# Tuning a minibinder against thioredoxin

The target is thioredoxin from Bacteroidota.

Target sequence: MNNTDNKIQEIDSLTLLQFYAEWCYPCKMMMPVVNTLKNKLENWLNVHQVDVDEEQNMAIQYRVRAVPTFVVLKNNQEVWRNSGVLSENQLEEQLKALRWQVV

Starting binder sequence: SIYEYEAISEALKENGFSVEWKEEDGGYLVASKIRPDGIRVTFKIWRDGDYFIAAVVDGDSFTYYKATLDEVKELIREA

The predicted pose of the binder on its target:
């Protein structure tokens, strides 16, 4: 990797916050889905998996009362959220659409 | 307690849900209604330690809440 080519900051990157809890069965269903997308989309997607019982300040900040909840940030601004399970295809297509959305 | 489940059942009925008690797995409430927009809402509610777990299906959404008695009642009113 050429160190002289690191001059361009990726402005189209997204952060996916996945709020979950250990007592949450549908959250367990989503873990492999999110892990697959984390690896597949690593060039522009940052994933932060947030345990609502251990990171209560994060859950309060984003007003998360239900799990699973997905929040997408672009330029540190929330651009989308969804509570409840999603298929891998639904989540991937949403992330791709949000990547190119004007903020 | 039985009083708490009776309170939840009453709140569900007051908000238009049909309610049934299921004996398996230590007991839980199941309730459903169809809202005026045609969307079916289903609750499955059981105690877990000092809290209730409310599993909620609202159309295509499937979520879990960890809730006090009062928070469960609020979820029901908002459904």
């Amino acid at each position: 990797m050429n160190n002289t080519d690191n001059k361009i900051q990726e402005i189209d990157s997204l952060t996916l916050l996945q709020f979950y809890a250990e007592w949450c069965y549908p959250c367990k269903m989503m873990m492999p889905v999110v892990n697959t997308l984390k690896n597949k989309l690593e060039n522009w997607l940052n994933v932060h998996q947030v345990d609502v019982d251990e990171e209560q300040n994060m859950a309060i900040q984003y007003r998360v009362r239900a799990v699973p909840t997905f929040v997408v940030l672009k330029n540190n601004q929330e651009v989308w959220r969804n509570s409840g399970v999603l298929s891998e295809n639904q989540l991937e297509e949403q992330l791709k659409a949000l990547r190119w959305q004007v903020v | 307690s039985i009083y708490e489940y009776e309170a939840i059942s009453e709140a569900l009925k007051e908000n238009g849900f049909s309610v049934e008690w299921k004996e398996e797995d230590g007991g839980y409430l199941v309730a459903s209604k169809i809202r005026p927009d045609g969307i079916r809402v289903t609750f499955k509610i059981w105690r877990d330690g000092d809290y209730f777990i409310a599993a909620v299906v609202d159309g295509d959404s499937f979520t879990y809440y960890k809730a006090t008695l009062d928070e469960v009642k609020e979820l029901i009113r908002e459904a």

The structures and outcomes described here are all computed predictions, and none has been measured experimentally.

1. The first design makes the substitution T63N in strand 5 of the binder. The starting sequence is the parent, meaning the best design so far, and it has no reliable placement on the target, so T63 has no contacts to report. T63N is predicted to be roughly neutral for affinity. The variant cannot be placed with confidence either, and the parent stays.

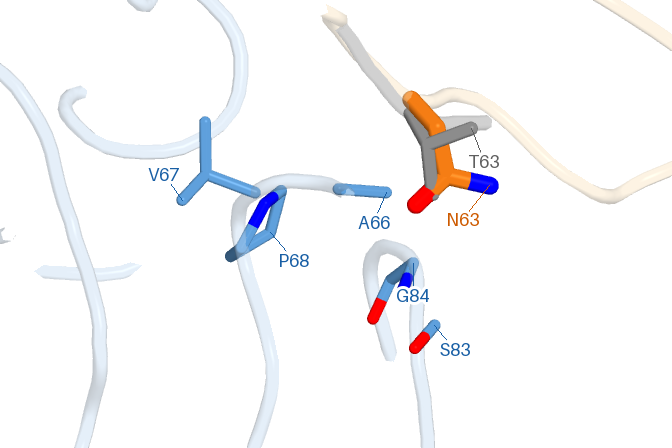
T63N near target residues A66, V67, P68, S83 and G84, with the old side chain in gray, the new one in orange and the target's residues in blue. These views use one predicted model apiece and draw its polar contacts as dashes; the text counts only contacts that most of the models share.

2. Y64I and K66D change the binder farther along the same strand, where the old contacts are equally uncertain. With both in place, the binder is predicted to underperform the parent. There is still no dependable complex to explain why, and the effects of the branched isoleucine and the charge reversal cannot be separated. Neither is kept.

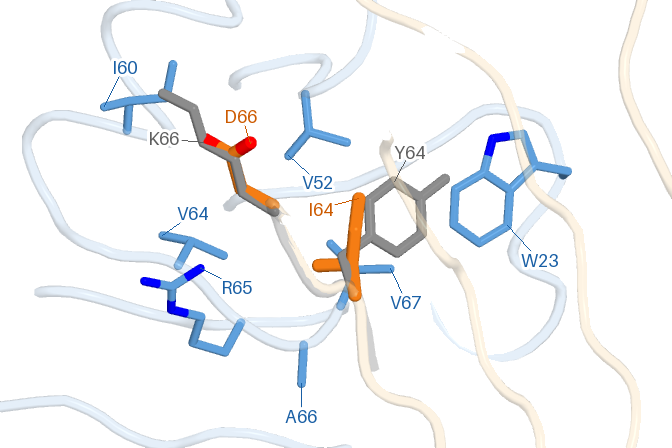
Y64I and K66D, with the old binder laid onto the new pose, among target residues including W23, R65, A66 and V67.

3. S61P puts proline in place of another strand 5 residue with no known partners. Modelled binding to the target drops. The docking remains unresolved, but proline lacks a backbone NH and often distorts strands, which may be the cost here. The parent keeps its serine.

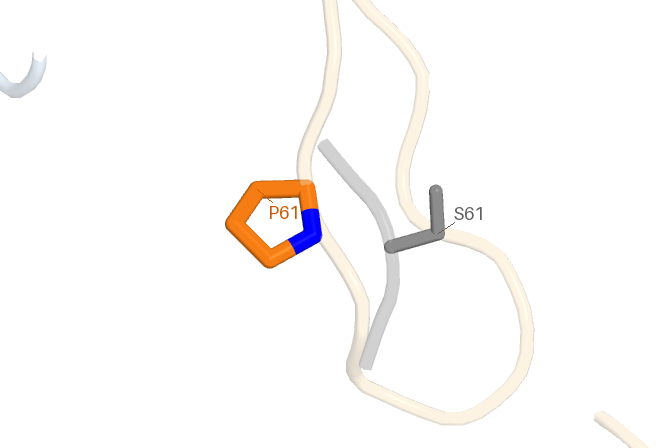
S61P on the binder, with no target residue near enough to be drawn.

4. Y64A trims a large aromatic side chain, its contacts also undefined, down to a methyl group. For this variant, predicted binding improves greatly. The binder now takes up a well-defined position: its A64 rests against target W23 and C24 and forms a backbone-to-backbone hydrogen bond with target V67. The likely reason is that tyrosine is too bulky to let the two backbones meet. This design becomes the parent.

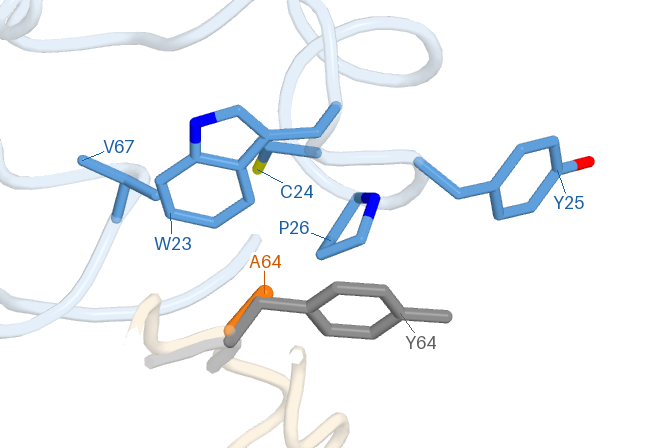
Y64A beside target residues W23, C24, Y25, P26 and V67.

5. The next design combines I53T and L75M. In the parent, I53 on strand 4 lies against target W23, while L75 on helix 2 only grazes target R65. The pair is predicted to reduce affinity sharply, and the binder no longer docks convincingly. A smaller, more polar threonine may cover the tryptophan poorly, although L75M could share the blame. Both are dropped.

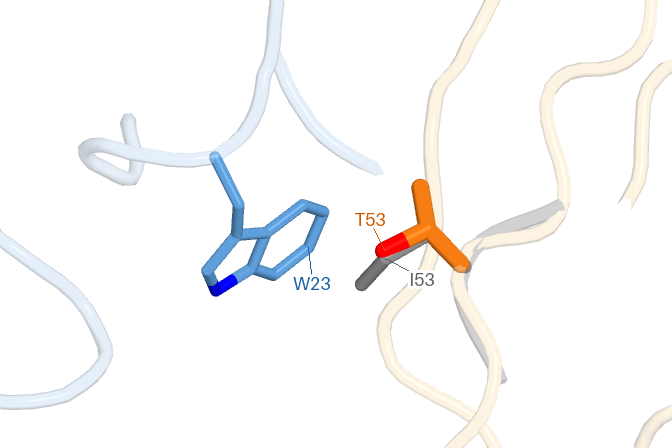
I53T beside target W23, with the variant laid onto the parent's pose.

6. A64L and K66H come together. Binder A64 touches target W23 and C24 and bonds to the V67 backbone, while binder K66 leans on target W23 and forms a salt bridge with target D53. With these substitutions, the binder is predicted to fall far short of the parent. No trustworthy pose remains. Leucine may crowd the strand away from the target, and a mostly uncharged histidine is a poor salt bridge partner, but this design cannot tell those effects apart. The parent stands.

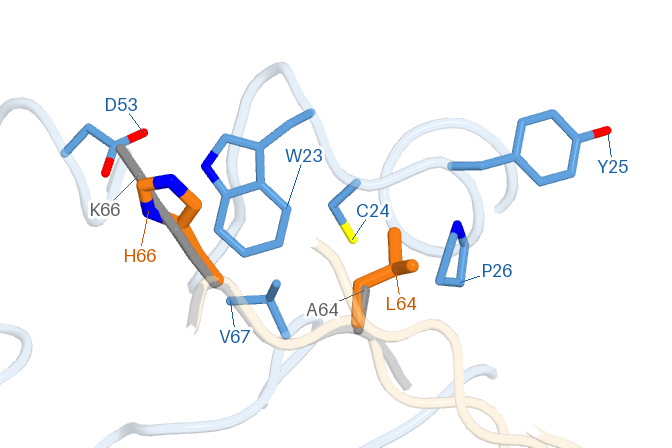
A64L and K66H, laid onto the parent's pose, near target W23, C24, Y25, P26, D53 and V67.

7. T63S is paired with K66W. The parent's T63 sits against target A66 and S83, and its K66 engages target W23 and D53. Computed binding falls, so neither is carried forward. Binder S63 only brushes target V67, S83 and G84. Binder W66 gives up the salt bridge, but touches target W23, V52, R65, A66 and V67 and makes a backbone hydrogen bond with R65. Other contacts shift too: binder W46 reaches target W23, binder F62 trades target Y25 and M29 for C24 and P68, and binder A64 loses target C24. Thinner packing at binder position 63 may outweigh the additions, though neither substitution is tested alone.

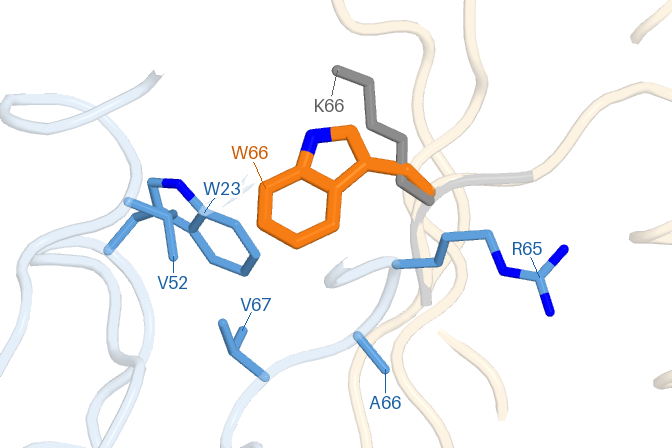
K66W, with the old binder laid onto the new pose, near target W23, V52, R65, A66 and V67.

8. I53Q and T63I replace the binder's isoleucine against target W23 and its threonine against target A66 and S83. For this variant, binding is expected to deteriorate severely. Its position on the target becomes uncertain, and it is set aside. As in design 5, a polar residue at binder position 53 accompanies a large loss, which hints that the tryptophan needs a hydrophobic neighbour. T63I may also contribute.

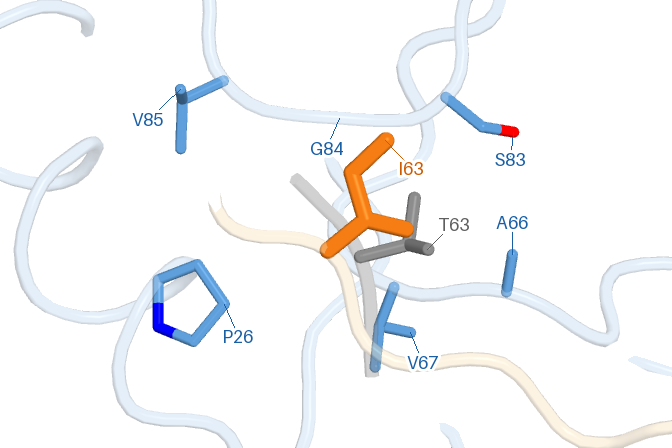
T63I among target residues P26, A66, V67, S83, G84 and V85.

9. S1D and D50R alter the charge of binder loop residues that have no consistent contact with the target. The prediction is essentially no change in affinity. The new residues form no lasting contacts either, which probably explains the indifference. The parent is unchanged.

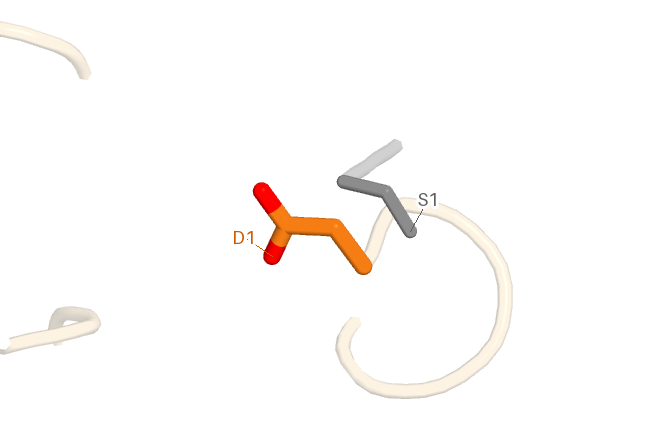
S1D on the binder, with no target residue within drawing range.

10. F62S removes a binder ring that lies across target Y25, P26, M29 and V85, at a position whose backbone also hydrogen bonds to that of V85. With F62S in place, the binder roughly matches the parent in predicted binding. Serine keeps only the packing and backbone bond with target V85. That suggests the backbone pairing matters more here than the ring's broad footprint. The parent retains F62.

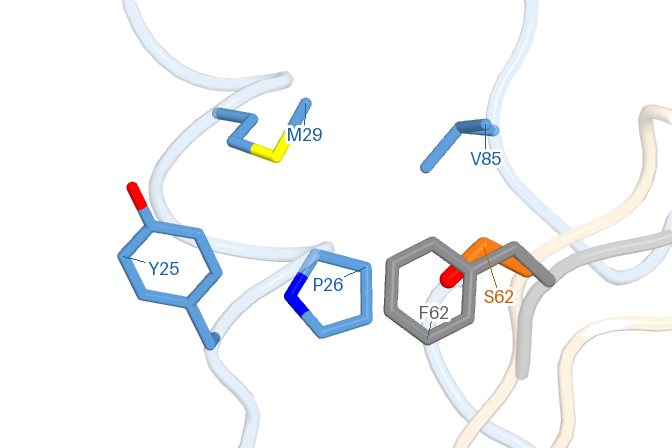
F62S beside target residues Y25, P26, M29 and V85.

11. S61N lengthens a binder side chain that only just reaches target S83. Modelled binding rises. The new asparagine forms a hydrogen bond to the backbone of target S83, so its amide probably spans a gap that the shorter serine cannot. This design, carrying Y64A and S61N, is the new parent.

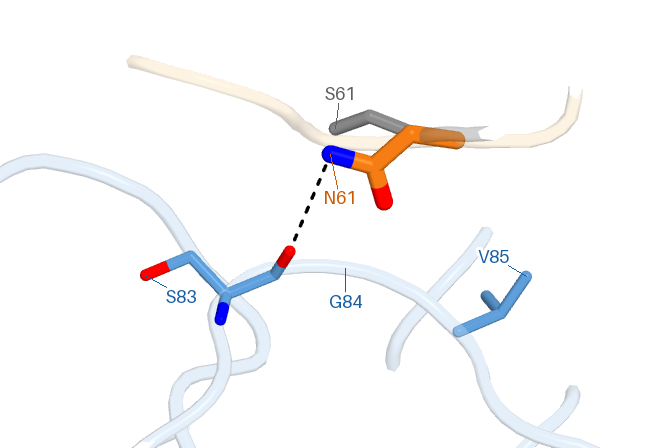
S61N beside target residues S83, G84 and V85.

12. K66M takes the charge off the binder residue that lies along target W23 and pairs with target D53. Predicted binding stays about the same. Methionine touches target W23, V52, R65 and A66 and makes a backbone hydrogen bond with R65. Binder W46 picks up target W23, binder F62 exchanges target Y25 and M29 for C24 and P68, and binder N61 loses its bond to target S83. The gains seem to offset the losses, so the salt bridge looks replaceable. The parent keeps K66.

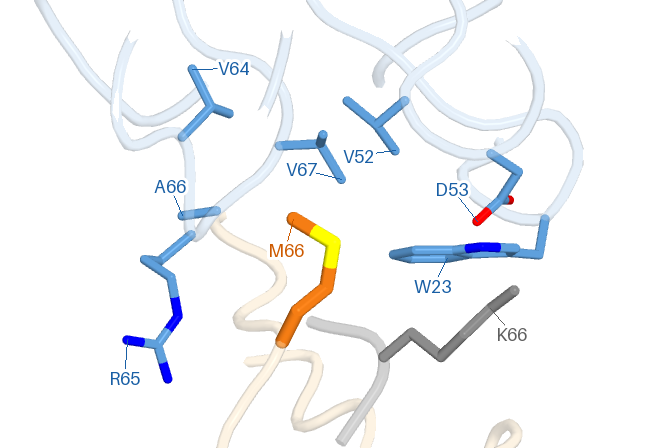
K66M among target residues including W23, V52, D53, R65 and A66.

13. A64F puts a ring where the parent's alanine nestles against target W23, C24 and P26 and bonds to the V67 backbone. The substitution is predicted to be strongly affinity-reducing. The binder loses its defined pose, echoing the starting design with tyrosine here. Since phenylalanine has no hydroxyl, bulk is the likelier problem. Alanine stays.

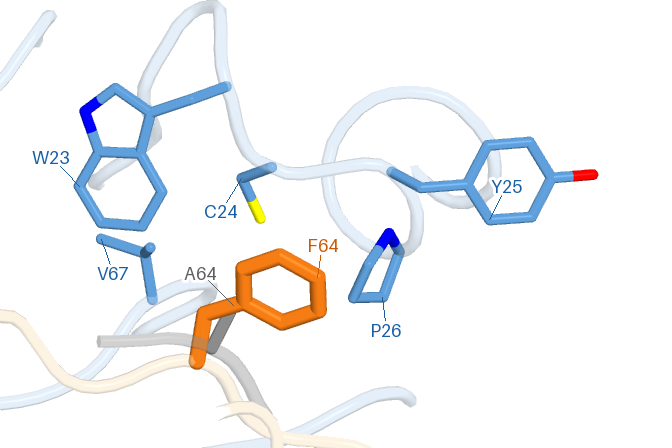
A64F beside target residues W23, C24, Y25, P26 and V67.

14. A64L, now on its own, replaces the same alanine next to target W23, C24, P26 and V67. With leucine in place, the binder is predicted to underperform the parent by a wide margin. Again no reliable complex emerges, so leucine alone could account for the loss in design 6. The space appears too tight even for a medium-sized aliphatic side chain, and the parent holds.

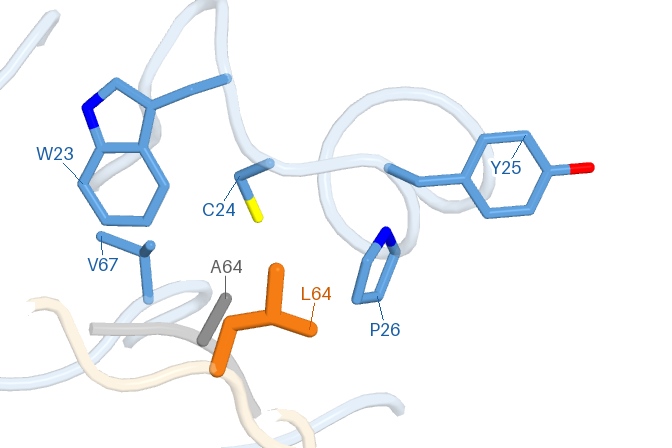
A64L beside target residues W23, C24, Y25, P26 and V67.

15. I53R swaps the binder's isoleucine against target W23 for a long, charged residue. Computed binding drops steeply, and the substitution is discarded. Arginine still touches W23, but binder F62 loses target Y25 and M29, and binder A64 loses target C24. Those F62 contacts were dispensable in design 10, so they are unlikely to explain the result. Alongside the threonine and glutamine variants, the simplest reading is that this site favors a nonpolar side chain.

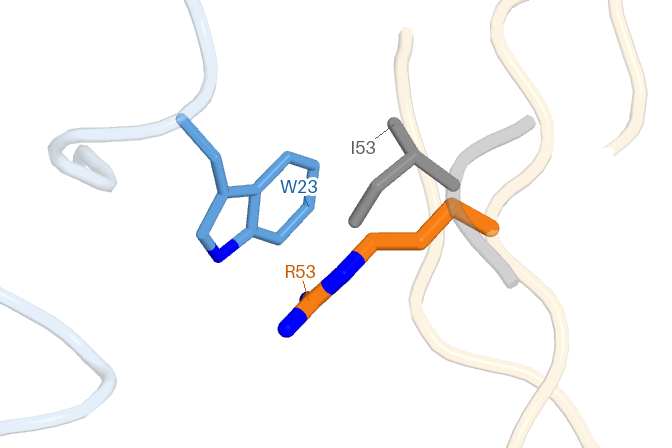
I53R beside target W23.

16. D48Y and T63M are made together. Binder D48, on strand 3, has no stable target contact, while binder T63 rests on target A66 and S83. For this variant, binding is expected to improve. Y48 now lies against target W23, and M63 adds target G84 to the threonine's contacts. Binder N61 gains a hydrogen bond to the backbone of target V85, while binder A64 loses target C24. Both new side chains plausibly bury more surface, though neither can be credited separately. Both pass into the new parent.

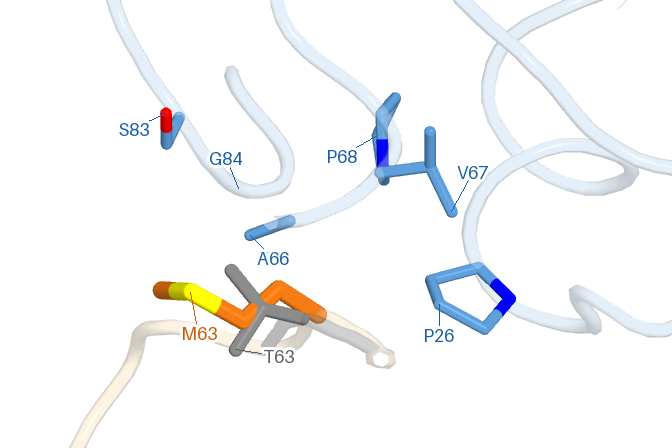
T63M among target residues P26, A66, V67, P68, S83 and G84.

17. Y48F and Y65I replace binder tyrosines, the first touching target W23 and the second target R65 and A66. Together they are predicted to reduce affinity. F48 still meets W23, but I65 keeps only target A66, and binder N61 loses its bond to target V85. Aromatic rings stack well against arginine, so the lost contact with target R65 is a plausible cause, though the missing hydroxyl at binder position 48 may matter too. The tyrosines stay.

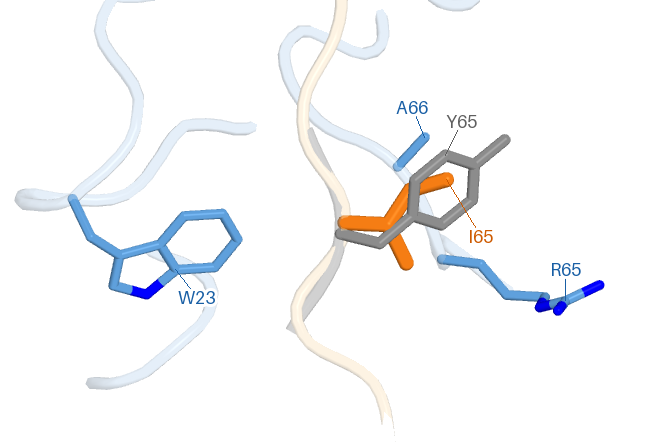
Y65I near target residues W23, R65 and A66.

18. Y48V and Y65M change the same tyrosines, which cover target W23, R65 and A66. With this pair in place, the binder is predicted to trail far behind the parent. V48 makes no steady contact, and M65 touches only target A66. The loss is larger than in design 17, where a ring still reaches target W23. That points to the value of an aromatic residue at binder position 48, although the designs also differ at position 65. Neither substitution is kept.

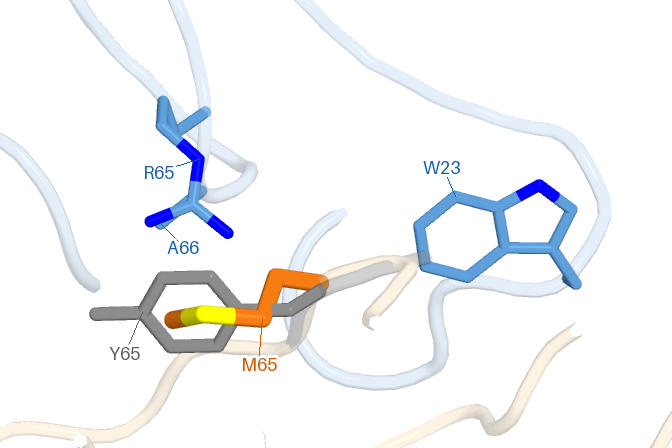
Y65M near target residues W23, R65 and A66.

19. F62W enlarges the binder ring that rests on target Y25, P26, M29 and V85. Modelled binding holds steady. Tryptophan touches the same residues and preserves the backbone hydrogen bond with target V85. As with serine, side chain size seems to matter little here, and the parent remains.

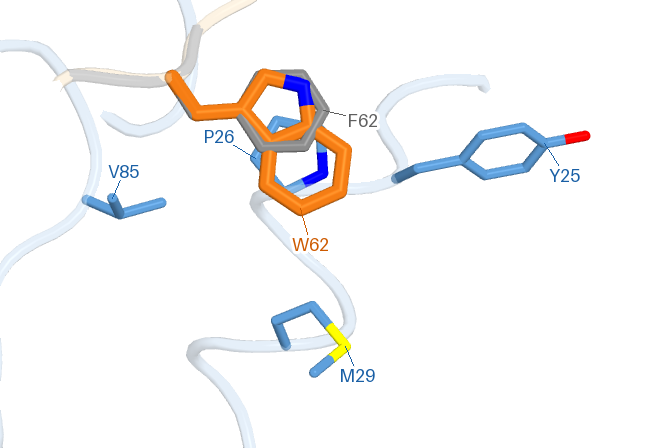
F62W beside target residues Y25, P26, M29 and V85.

The best design overall is design 16, which carries D48Y, S61N, T63M and Y64A. It has a confidently modelled interface and is predicted to bind far better than the starting sequence.

Final binder sequence: SIYEYEAISEALKENGFSVEWKEEDGGYLVASKIRPDGIRVTFKIWRYGDYFIAAVVDGDNFMAYKATLDEVKELIREA

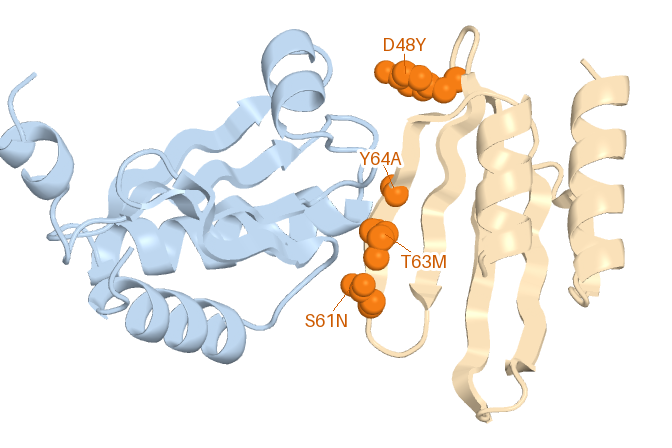
The whole final complex, with the target in pale blue, the binder in pale orange and the side chains that differ from the start as orange spheres.

The predictions favor a binder that lays a strand closely along this target's loops, with backbone hydrogen bonds from binder position 62 to target V85 and from binder position 64 to target V67. The clearest preference is for a small side chain at position 64. Alanine gives a defined complex, while no design with tyrosine, phenylalanine, leucine or isoleucine there does.

They also favor hydrophobic cover for target W23, supplied by binder I53 and, less certainly, an aromatic residue at position 48. Along the binder's strand, asparagine at 61 reaches the target backbone at S83 and V85. Methionine at 63 lies over target A66, S83 and G84, and tyrosine at 65 meets target R65 and A66, though the support for both comes from paired substitutions. Binder position 62 tolerates serine, phenylalanine or tryptophan, and position 66 accepts a long lysine or methionine against target W23. The binder changes to avoid, on these predictions, are bulk at 64, polar or charged residues at 53, proline at 61, and removing the tyrosines at 48 and 65 together.